# Tuning a minibinder against a FadR/GntR family regulator

The target was a FadR/GntR family transcriptional regulator from Mycobacteriales.

Target sequence: MAEPSFGHITAHVEAGVTLLASAEAVTVDQLMEVRQLTEVPAAGAAAFRRTDEQLAELRATMYEPTTEVSEEMHLAHQEFHRIVLHAAGNPLLDLVTVPVFKVLSSRFSRDMAPRGVWPGVDADHIGIYDAIAARDSITAMNLMRRHLDQLGDIYKQMDLLRRPS

Starting minibinder: GKVSLTIETVRELRAIFVRIAETHSSSEIRAAAAFNVGLLDDALEDKAASGDGDDLIEFPEEYVAVRLALIEEAERSQ

Backbone model:
């Protein structure tokens, strides 16, 4: 029997999470808890372990903060987080966390929040990037935690507005 | 379904949410009101930019229901 690949495993995890999301069985708080438990330590580990190539990849996902809303900007924002997870050096972090990005993307779009919230959210990536570039693990973790707290608040507000009573 | 509100009605709703965001004792309710001010500002801005000749703005019906429920909760809890 051929060895499992990360692609095969990811597809099965994504299918299971997608079924739970279709039933609305997973909450914003649960999705963001996974992100906090993985991405905050990953930011610290990435600061310690990242290569210059990974740093350049991270920089390439960043764009100037803007109130203009597009799907491309949303995906670039998520790609920043995926690269941080990857730079942490444990591919199981990607496996666990990437399906959460897909559930959030299927439920929410940036036009469900005031356009004015996004520049500050996107600007947070500058500080996280700078900390990772400087190999400052503690600052990278603190900034990621605060960033994900802010995102969680925005997602919860959007969730209130998309759900009929 | 969709519901249409006049620009005047949207501005009246916005003013209500501004008052709640500035004066309500609950920080959670103030935050939800401020979120709605931002959404209504975006809608008014988009309407002005469209050059459309009428004064109607369309919203999903459920979004209007959620906004009215928030106002009712804020009035009850203040």
């Amino acid at each position: 029997m051929a060895e499992p690949s990360f692609g095969h495993i990811t597809a099965h995890v994504e299918a299971g999470v997608t079924l739970l999301a279709s039933a609305e069985a997973v909450t914003v708080d649960q999705l963001m808890e996974v992100r906090q438990l993985t991405e905050v330590p990953a930011a610290g580990a990435a600061a310690f372990r990242r290569t210059d190539e990974q740093l350049a990849e991270l920089r390439a996902t960043m764009y100037e903060p803007t109130t203009e809303v597009s799907e491309e900007m949303h995906l670039a924002h998520q790609e920043f987080h995926r690269i941080v997870l990857h730079a942490a050096g444990n591919p199981l972090l990607d496996l666990v966390t990437v399906p959460v990005f897909k559930v959030l993307s299927s439920r929410f779009s940036r036009d469900m929040a005031p356009r004015g919230v996004w520049p500050g959210v996107d600007a947070d990536h500058i500080g996280i990037y700078d900390a990772i570039a400087a190999r400052d693990s503690i600052t990278a973790m603190n900034l990621m935690r605060r960033h994900l707290d802010q995102l969680g608040d925005i997602y919860k507000q959007m969730d209130l507005l998309r759900r009929p009573s | 379904g969709k519901v249409s509100l006049t620009i005047e009605t949207v501005r009246e709703l916005r003013a209500i949410f501004v008052r709640i965001a500035e004066t309500h004792s609950s920080s959670e309710i103030r935050a939800a009101a401020a979120f709605n001010v931002g959404l209504l500002d975006d809608a008014l801005e988009d309407k002005a930019a469209s050059g459309d000749g009428d004064d109607l703005i369309e919203f999903p019906e459920e979004y209007v229901a959620v906004r009215l429920a928030l106002i009712e909760e804020a009035e009850r809890s203040q």

All structures and binding changes described here were computed predictions, and none was measured.

## Trial 1

F35Y and L39F enlarged two hydrophobic residues on binder helix 2. Both had rested on the target's A113–P114 loop, and F35 also reached target Q157 and M158. The pair was predicted to weaken binding greatly, so the starting design remained the current lead. The variant had no reliable placement on the target. The extra bulk may have fitted poorly against the loop, though neither mutation could be blamed separately.

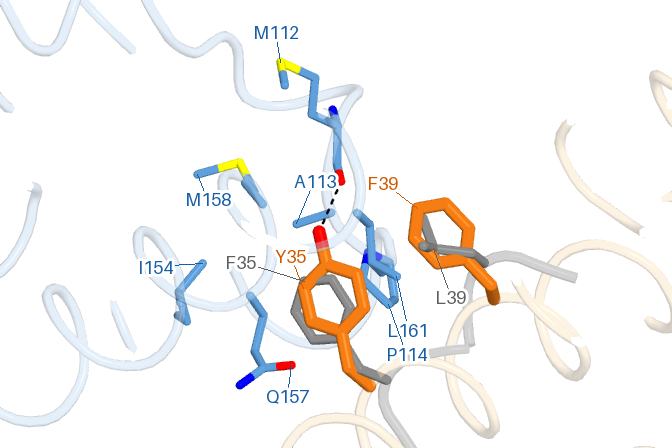
F35Y and L39F near target A113, P114, Q157 and M158, with old side chains in gray, new ones in orange and target residues in blue. In every panel, a dashed line is a polar contact in that particular model; the text goes by what most predictions agree on, which may be fewer bonds.

## Trial 2

D42Y and D46Q replaced two helix 2 aspartates that formed salt bridges with target R115. Binder D42 also lay against that arginine and hydrogen-bonded to its backbone. The variant underperformed badly in silico, and the model could not dock it convincingly. Neither tyrosine nor glutamine carries a negative charge, so lost attraction to R115 was a plausible cause.

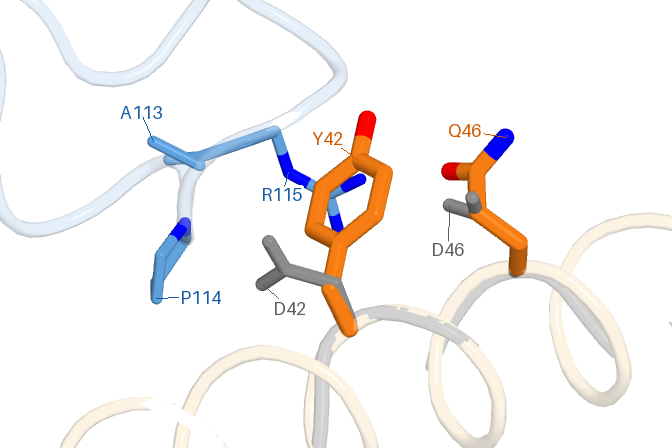
D42Y and D46Q beside target A113, P114 and R115, with the variant overlaid on the earlier design's pose.

## Trial 3

L39Y, D42K and D46E changed the leucine on target A113 and P114, along with both aspartates paired with target R115. By the model, this design was far less likely to bind. Its position on the target was uncertain. D46E preserved the charge, but D42K put a positive group where the arginine had found a negative one. Repulsion seemed likely, and the larger tyrosine may have contributed.

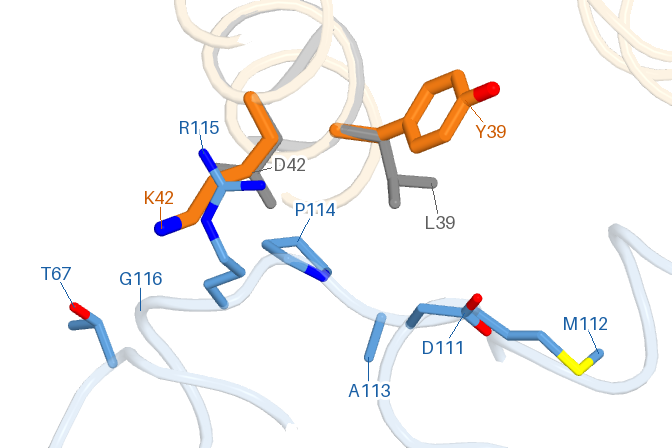
L39Y and D42K near target A113, P114 and R115, with the variant superimposed on the earlier design's pose.

## Trial 4

N36Y and Y63I altered the binder on either side of a contact with target L161: N36 on helix 2 only grazed it, while Y63 on helix 3 packed against it. The combination was predicted to be harmful. Y36 found no lasting partner and I63 hardly reached L161, although binder L39 now touched it. Poorer packing around that leucine might have explained the loss, but the two mutations could not be separated.

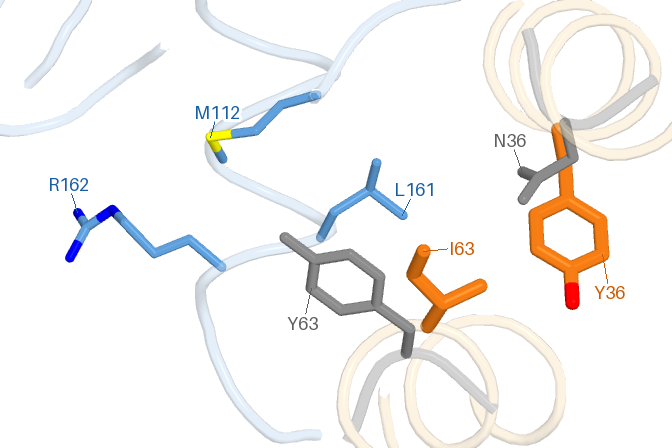
Y63I and N36Y with target M112, L161 and R162.

## Trial 5

A32N, F35L and G38S all fell on helix 2. Binder A32 had brushed target Q157, G38 had brushed target P114, and F35 had bridged the loop and the helix carrying Q157. Predicted binding weakened sharply, and no dependable arrangement of the complex emerged. Leucine may have been unable to replace the broad aromatic face of F35, or the two small neighbours may have had little room to grow.

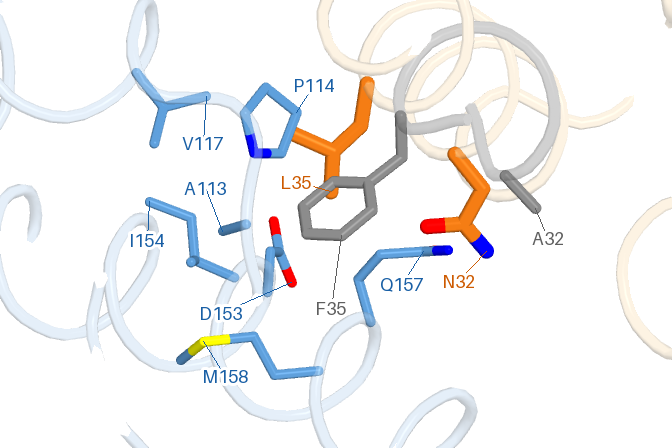
F35L and A32N near target A113, P114, I154, Q157 and M158.

## Trial 6

N36Q, E62Q and Y63N placed amides at three binder positions. N36 had skimmed target L161, Y63 had packed on it, and E62, on helix 3, had leaned on target P164. The variant outperformed the starting design in silico and became the current lead, with all three mutations carried forward.

Binder Q62 hydrogen-bonded to the backbone of target L160 and R163 and packed against L161, R163 and P164. N63 still touched L161, while Q36 made no persistent contact. Unlike a charged glutamate, glutamine can donate hydrogen bonds, which suits the free carbonyls at the end of a helix. That made E62Q an attractive explanation, although it was not tested alone.

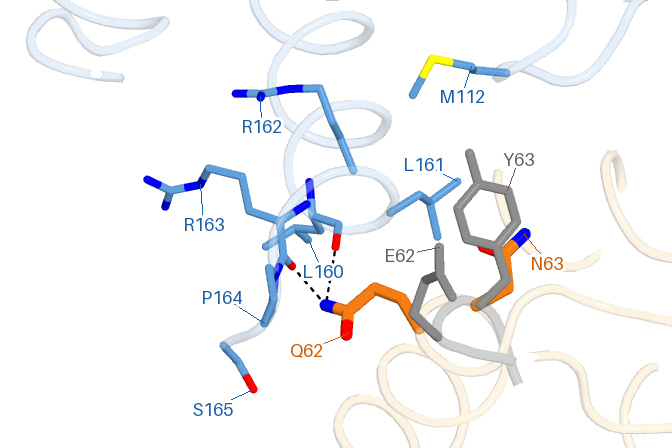
E62Q and Y63N beside target L160, L161, R163 and P164.

## Trial 7

A31M lengthened a helix 2 residue that had no regular contact with the target. The mutation was predicted to be harmless but brought no clear gain, and it was not kept. The methionine reached target D153. A flexible, nonpolar chain touching an aspartate probably added little useful packing.

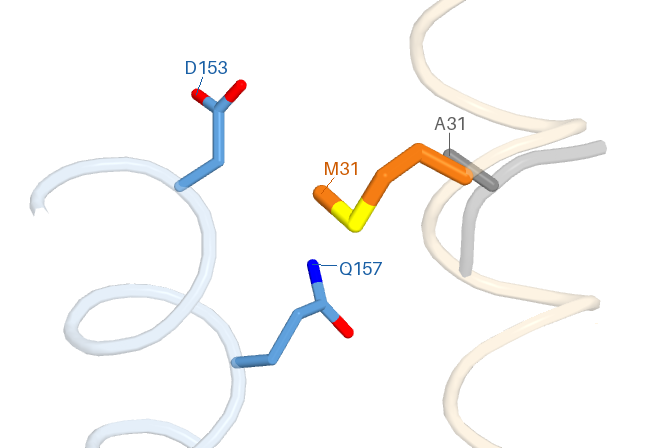
A31M with target D153 and Q157.

## Trial 8

F35Y, L39V and V66W were made together. Binder F35 and L39 had covered target A113 and P114, with F35 also on Q157, and V66 on helix 3 had sat against target L160 and L161. The set was predicted to be very harmful.

Y35 and V39 kept the same partners, and W66 met target M112, L161 and R162, but the binder shifted. Its A32 and Q36 gained contacts with target L160 and L161 respectively, while Q62 lost its backbone hydrogen bonds and its packing on L161. The bulky tryptophan may have pushed helix 3 out of position, although the other mutations could also have moved it.

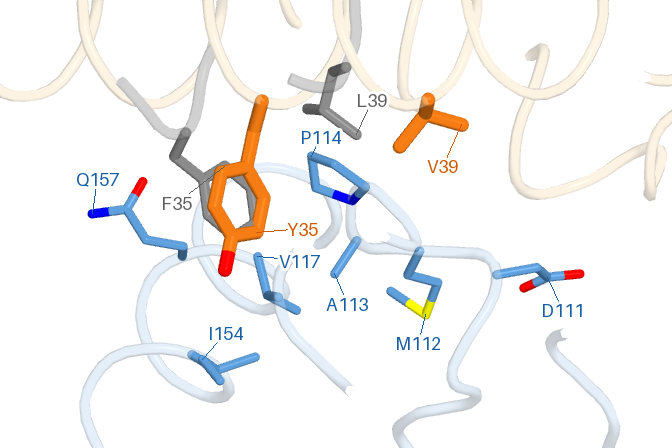
F35Y and L39V near target A113, P114, I154 and Q157.

## Trial 9

T6S on the binder's first strand and R11K on helix 1 were combined with A31M. None of the original residues consistently touched the target. Predicted binding was essentially unchanged, and the current lead stood. S6 and K11 stayed out of the interface, and M31 again lay on target D153. Conservative changes away from the contact surface apparently mattered little.

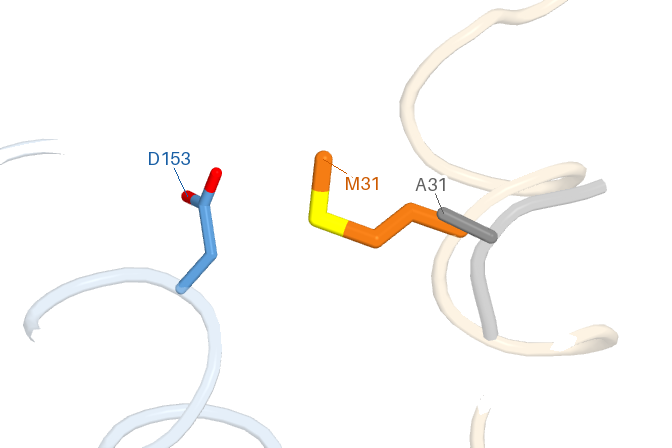
A31M beside target D153.

## Trial 10

A32T, G38L and D42Q changed two small binder residues at the fringes of target Q157 and P114, together with the aspartate that gripped target R115. The variant fell far behind the current lead in silico.

T32 gained a hydrogen bond to Q157, L38 packed on P114, and Q42 kept the hydrogen bond to the R115 backbone. However, the salt bridge at position 42 disappeared, as did the one from binder E45. Binder Q62 also lost its hydrogen bond to target L160 and its packing on L161. The new contacts seemed a poor exchange for these, though the enlarged side chains may have shared responsibility with the missing charge.

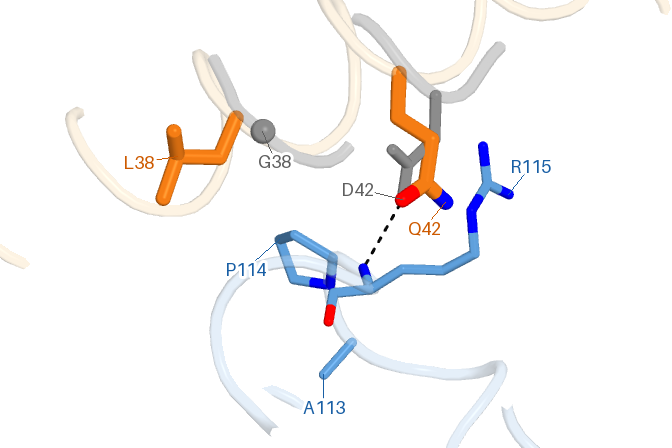
D42Q and G38L against target A113, P114 and R115.

## Trial 11

A32D, F35Y and V66A altered the binder's light contact with target Q157, its ring on A113, P114 and Q157, and its valine on L160 and L161. The model judged this design much less likely to bind and gave it no trustworthy pose. Adding polar groups to one packed patch while trimming another could have undermined both, but there were no contacts from which to tell.

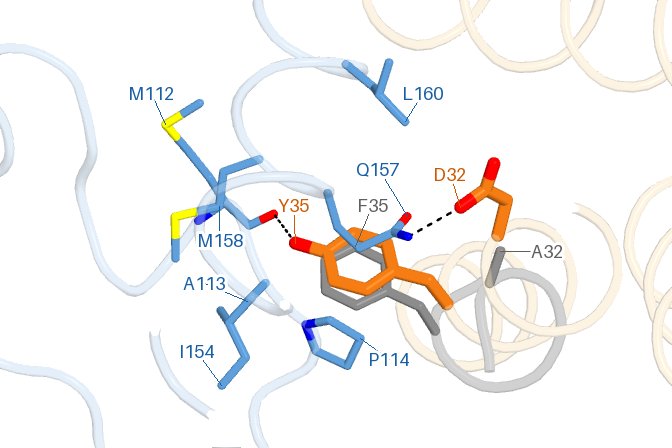
F35Y and A32D near target A113, P114, I154 and Q157.

## Trial 12

Q62V and V66W both lay on helix 3. Binder Q62 had hydrogen-bonded to the backbone of target L160 and R163, and V66 had packed on L160 and L161. Together they were predicted to weaken binding. V62 touched only target P164, and W66 reached the same leucines that valine had. A valine side chain cannot form hydrogen bonds, so their loss was a likely cost, and the tryptophan offered no evident compensation.

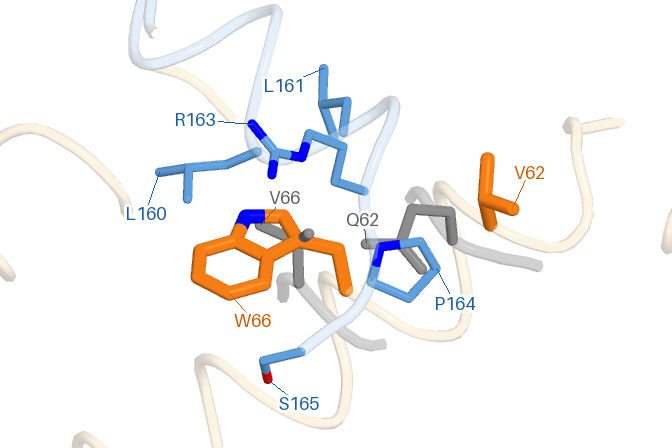
Q62V and V66W with target L160, L161, R163 and P164.

## Trial 13

E45D shortened the helix 2 glutamate that formed a salt bridge with target R115. It performed about as well as the current lead in silico and was not adopted. D45 scarcely reached the arginine. This salt bridge therefore appeared dispensable, presumably because binder D42 and D46 still supplied negative charge.

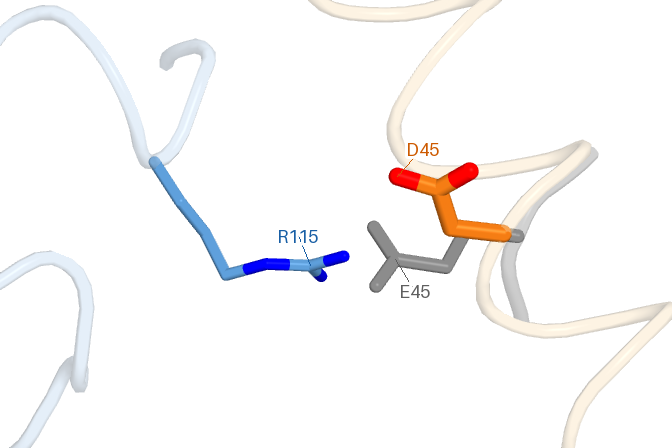
E45D beside target R115.

## Trial 14

A31M was paired with R67M on helix 3. Neither original residue had a stable contact with the target. The pair was predicted to be helpful, and both mutations entered the current lead. M31 packed on target D153 as before, while M67 stayed out of contact. Since A31M alone had been neutral, the difference pointed to R67M, by itself or in combination. The contacts did not explain why.

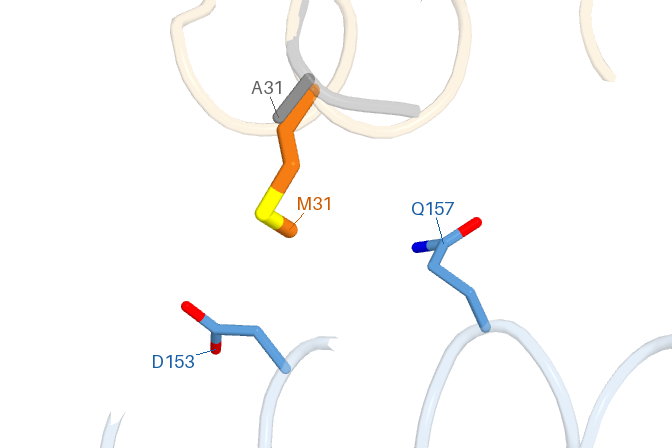
A31M near target D153 and Q157.

## Trial 15

M31F replaced the newly installed methionine, which touched only target D153. This single mutation was predicted to strengthen binding and was carried forward. The phenylalanine kept D153 and extended onto target I154 and Q157, which binder F35 also contacted. A broad, rigid ring probably covered this face of the target helix better than methionine had, enlarging the neighbouring aromatic patch.

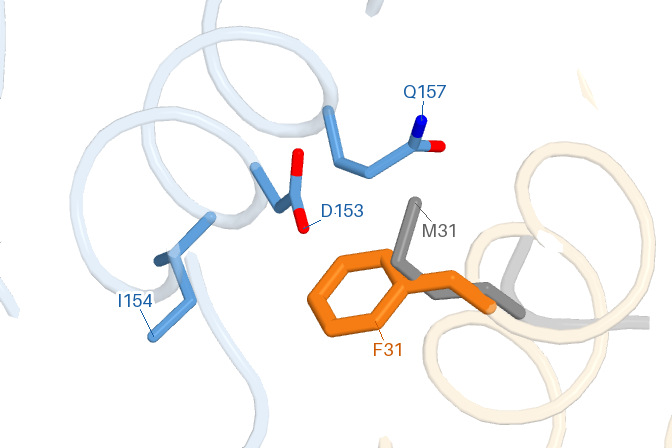
M31F against target D153, I154 and Q157.

## Trial 16

Q62R exchanged the glutamine that, in the current lead, hydrogen-bonded to the backbone of target L160 and R163 and packed on L161. The model found the variant about equally likely to bind, so glutamine stayed. R62 hydrogen-bonded to the L161 backbone instead and packed on L161 and R163, bringing its positive charge close to that target arginine. Another hydrogen-bond donor thus seemed acceptable, with repulsion perhaps offsetting any benefit.

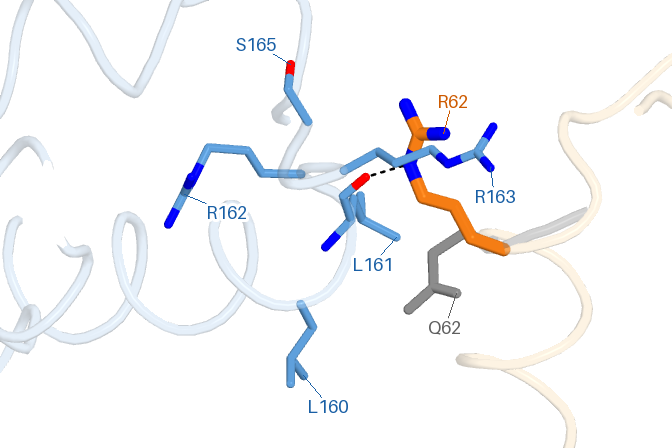
Q62R beside target L160, L161 and R163.

## Trial 17

A32H, F35Y and L39F enlarged three helix 2 residues. Binder A32 had just reached target Q157, F35 had packed on A113, P114, I154 and Q157, and L39 had rested on A113 and P114. The variant was predicted to bind far more weakly and was dropped.

H32 hydrogen-bonded to Q157, Y35 added a hydrogen bond to the backbone of target M112, and F39 spread onto M112 and L161. These added contacts did not account for the decline. Crowding was possible, since F35Y and L39F had also fared badly together in trial 1.

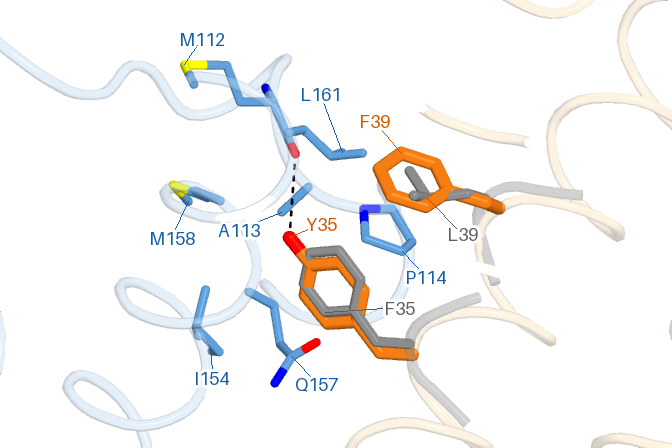
F35Y and L39F near target M112, A113, P114, I154, Q157 and L161.

## The resulting design

The best design came from trial 15 and differed from the start by A31F, N36Q, E62Q, Y63N and R67M. It far outperformed the starting design in silico, and its interface was predicted with confidence.

Final sequence: GKVSLTIETVRELRAIFVRIAETHSSSEIRFAAAFQVGLLDDALEDKAASGDGDDLIEFPEQNVAVMLALIEEAERSQ

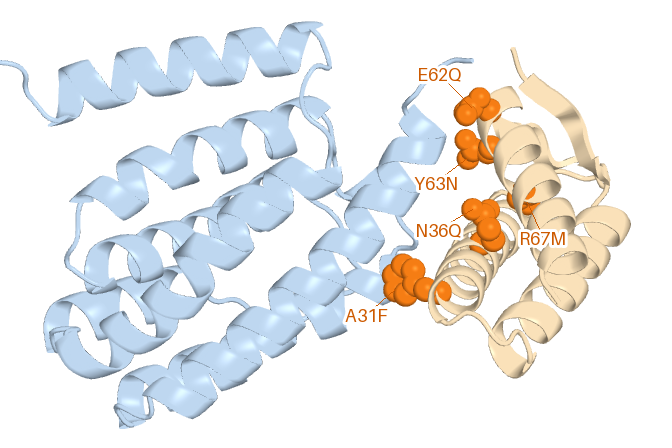
The whole final complex, with the target in pale blue, the binder in pale orange and the side chains that differ from the start as orange spheres.

## What this target wants from a binder

On binder helix 2, the predictions favored phenylalanine at 31 over target D153, I154 and Q157, the only gain traced to a mutation made alone. Beside it they favored keeping F35 and L39 on the A113–P114 loop, with small residues at 32 and 38. They also favored negative charge facing target R115, particularly at 42, with an acid retained at 46. The salt bridge from 45 was expendable.

On helix 3, the preferred arrangement was a hydrogen-bond donor at 62 for the target backbone around L160 to R163, with glutamine and arginine performing similarly. N63 and a compact V66 completed the packing on the target's leucines. M67 was favored for reasons the interface did not reveal.

The predictions argued against removing or reversing the charge at 42, replacing F35 or L39, enlarging 32 or 38, and putting tryptophan at 66. Each of these was tested only alongside other mutations, so the warnings applied most firmly to those combinations. New contacts alone were a poor guide to predicted binding, especially when they came at the expense of the R115 salt bridges or the hydrogen bonds from position 62.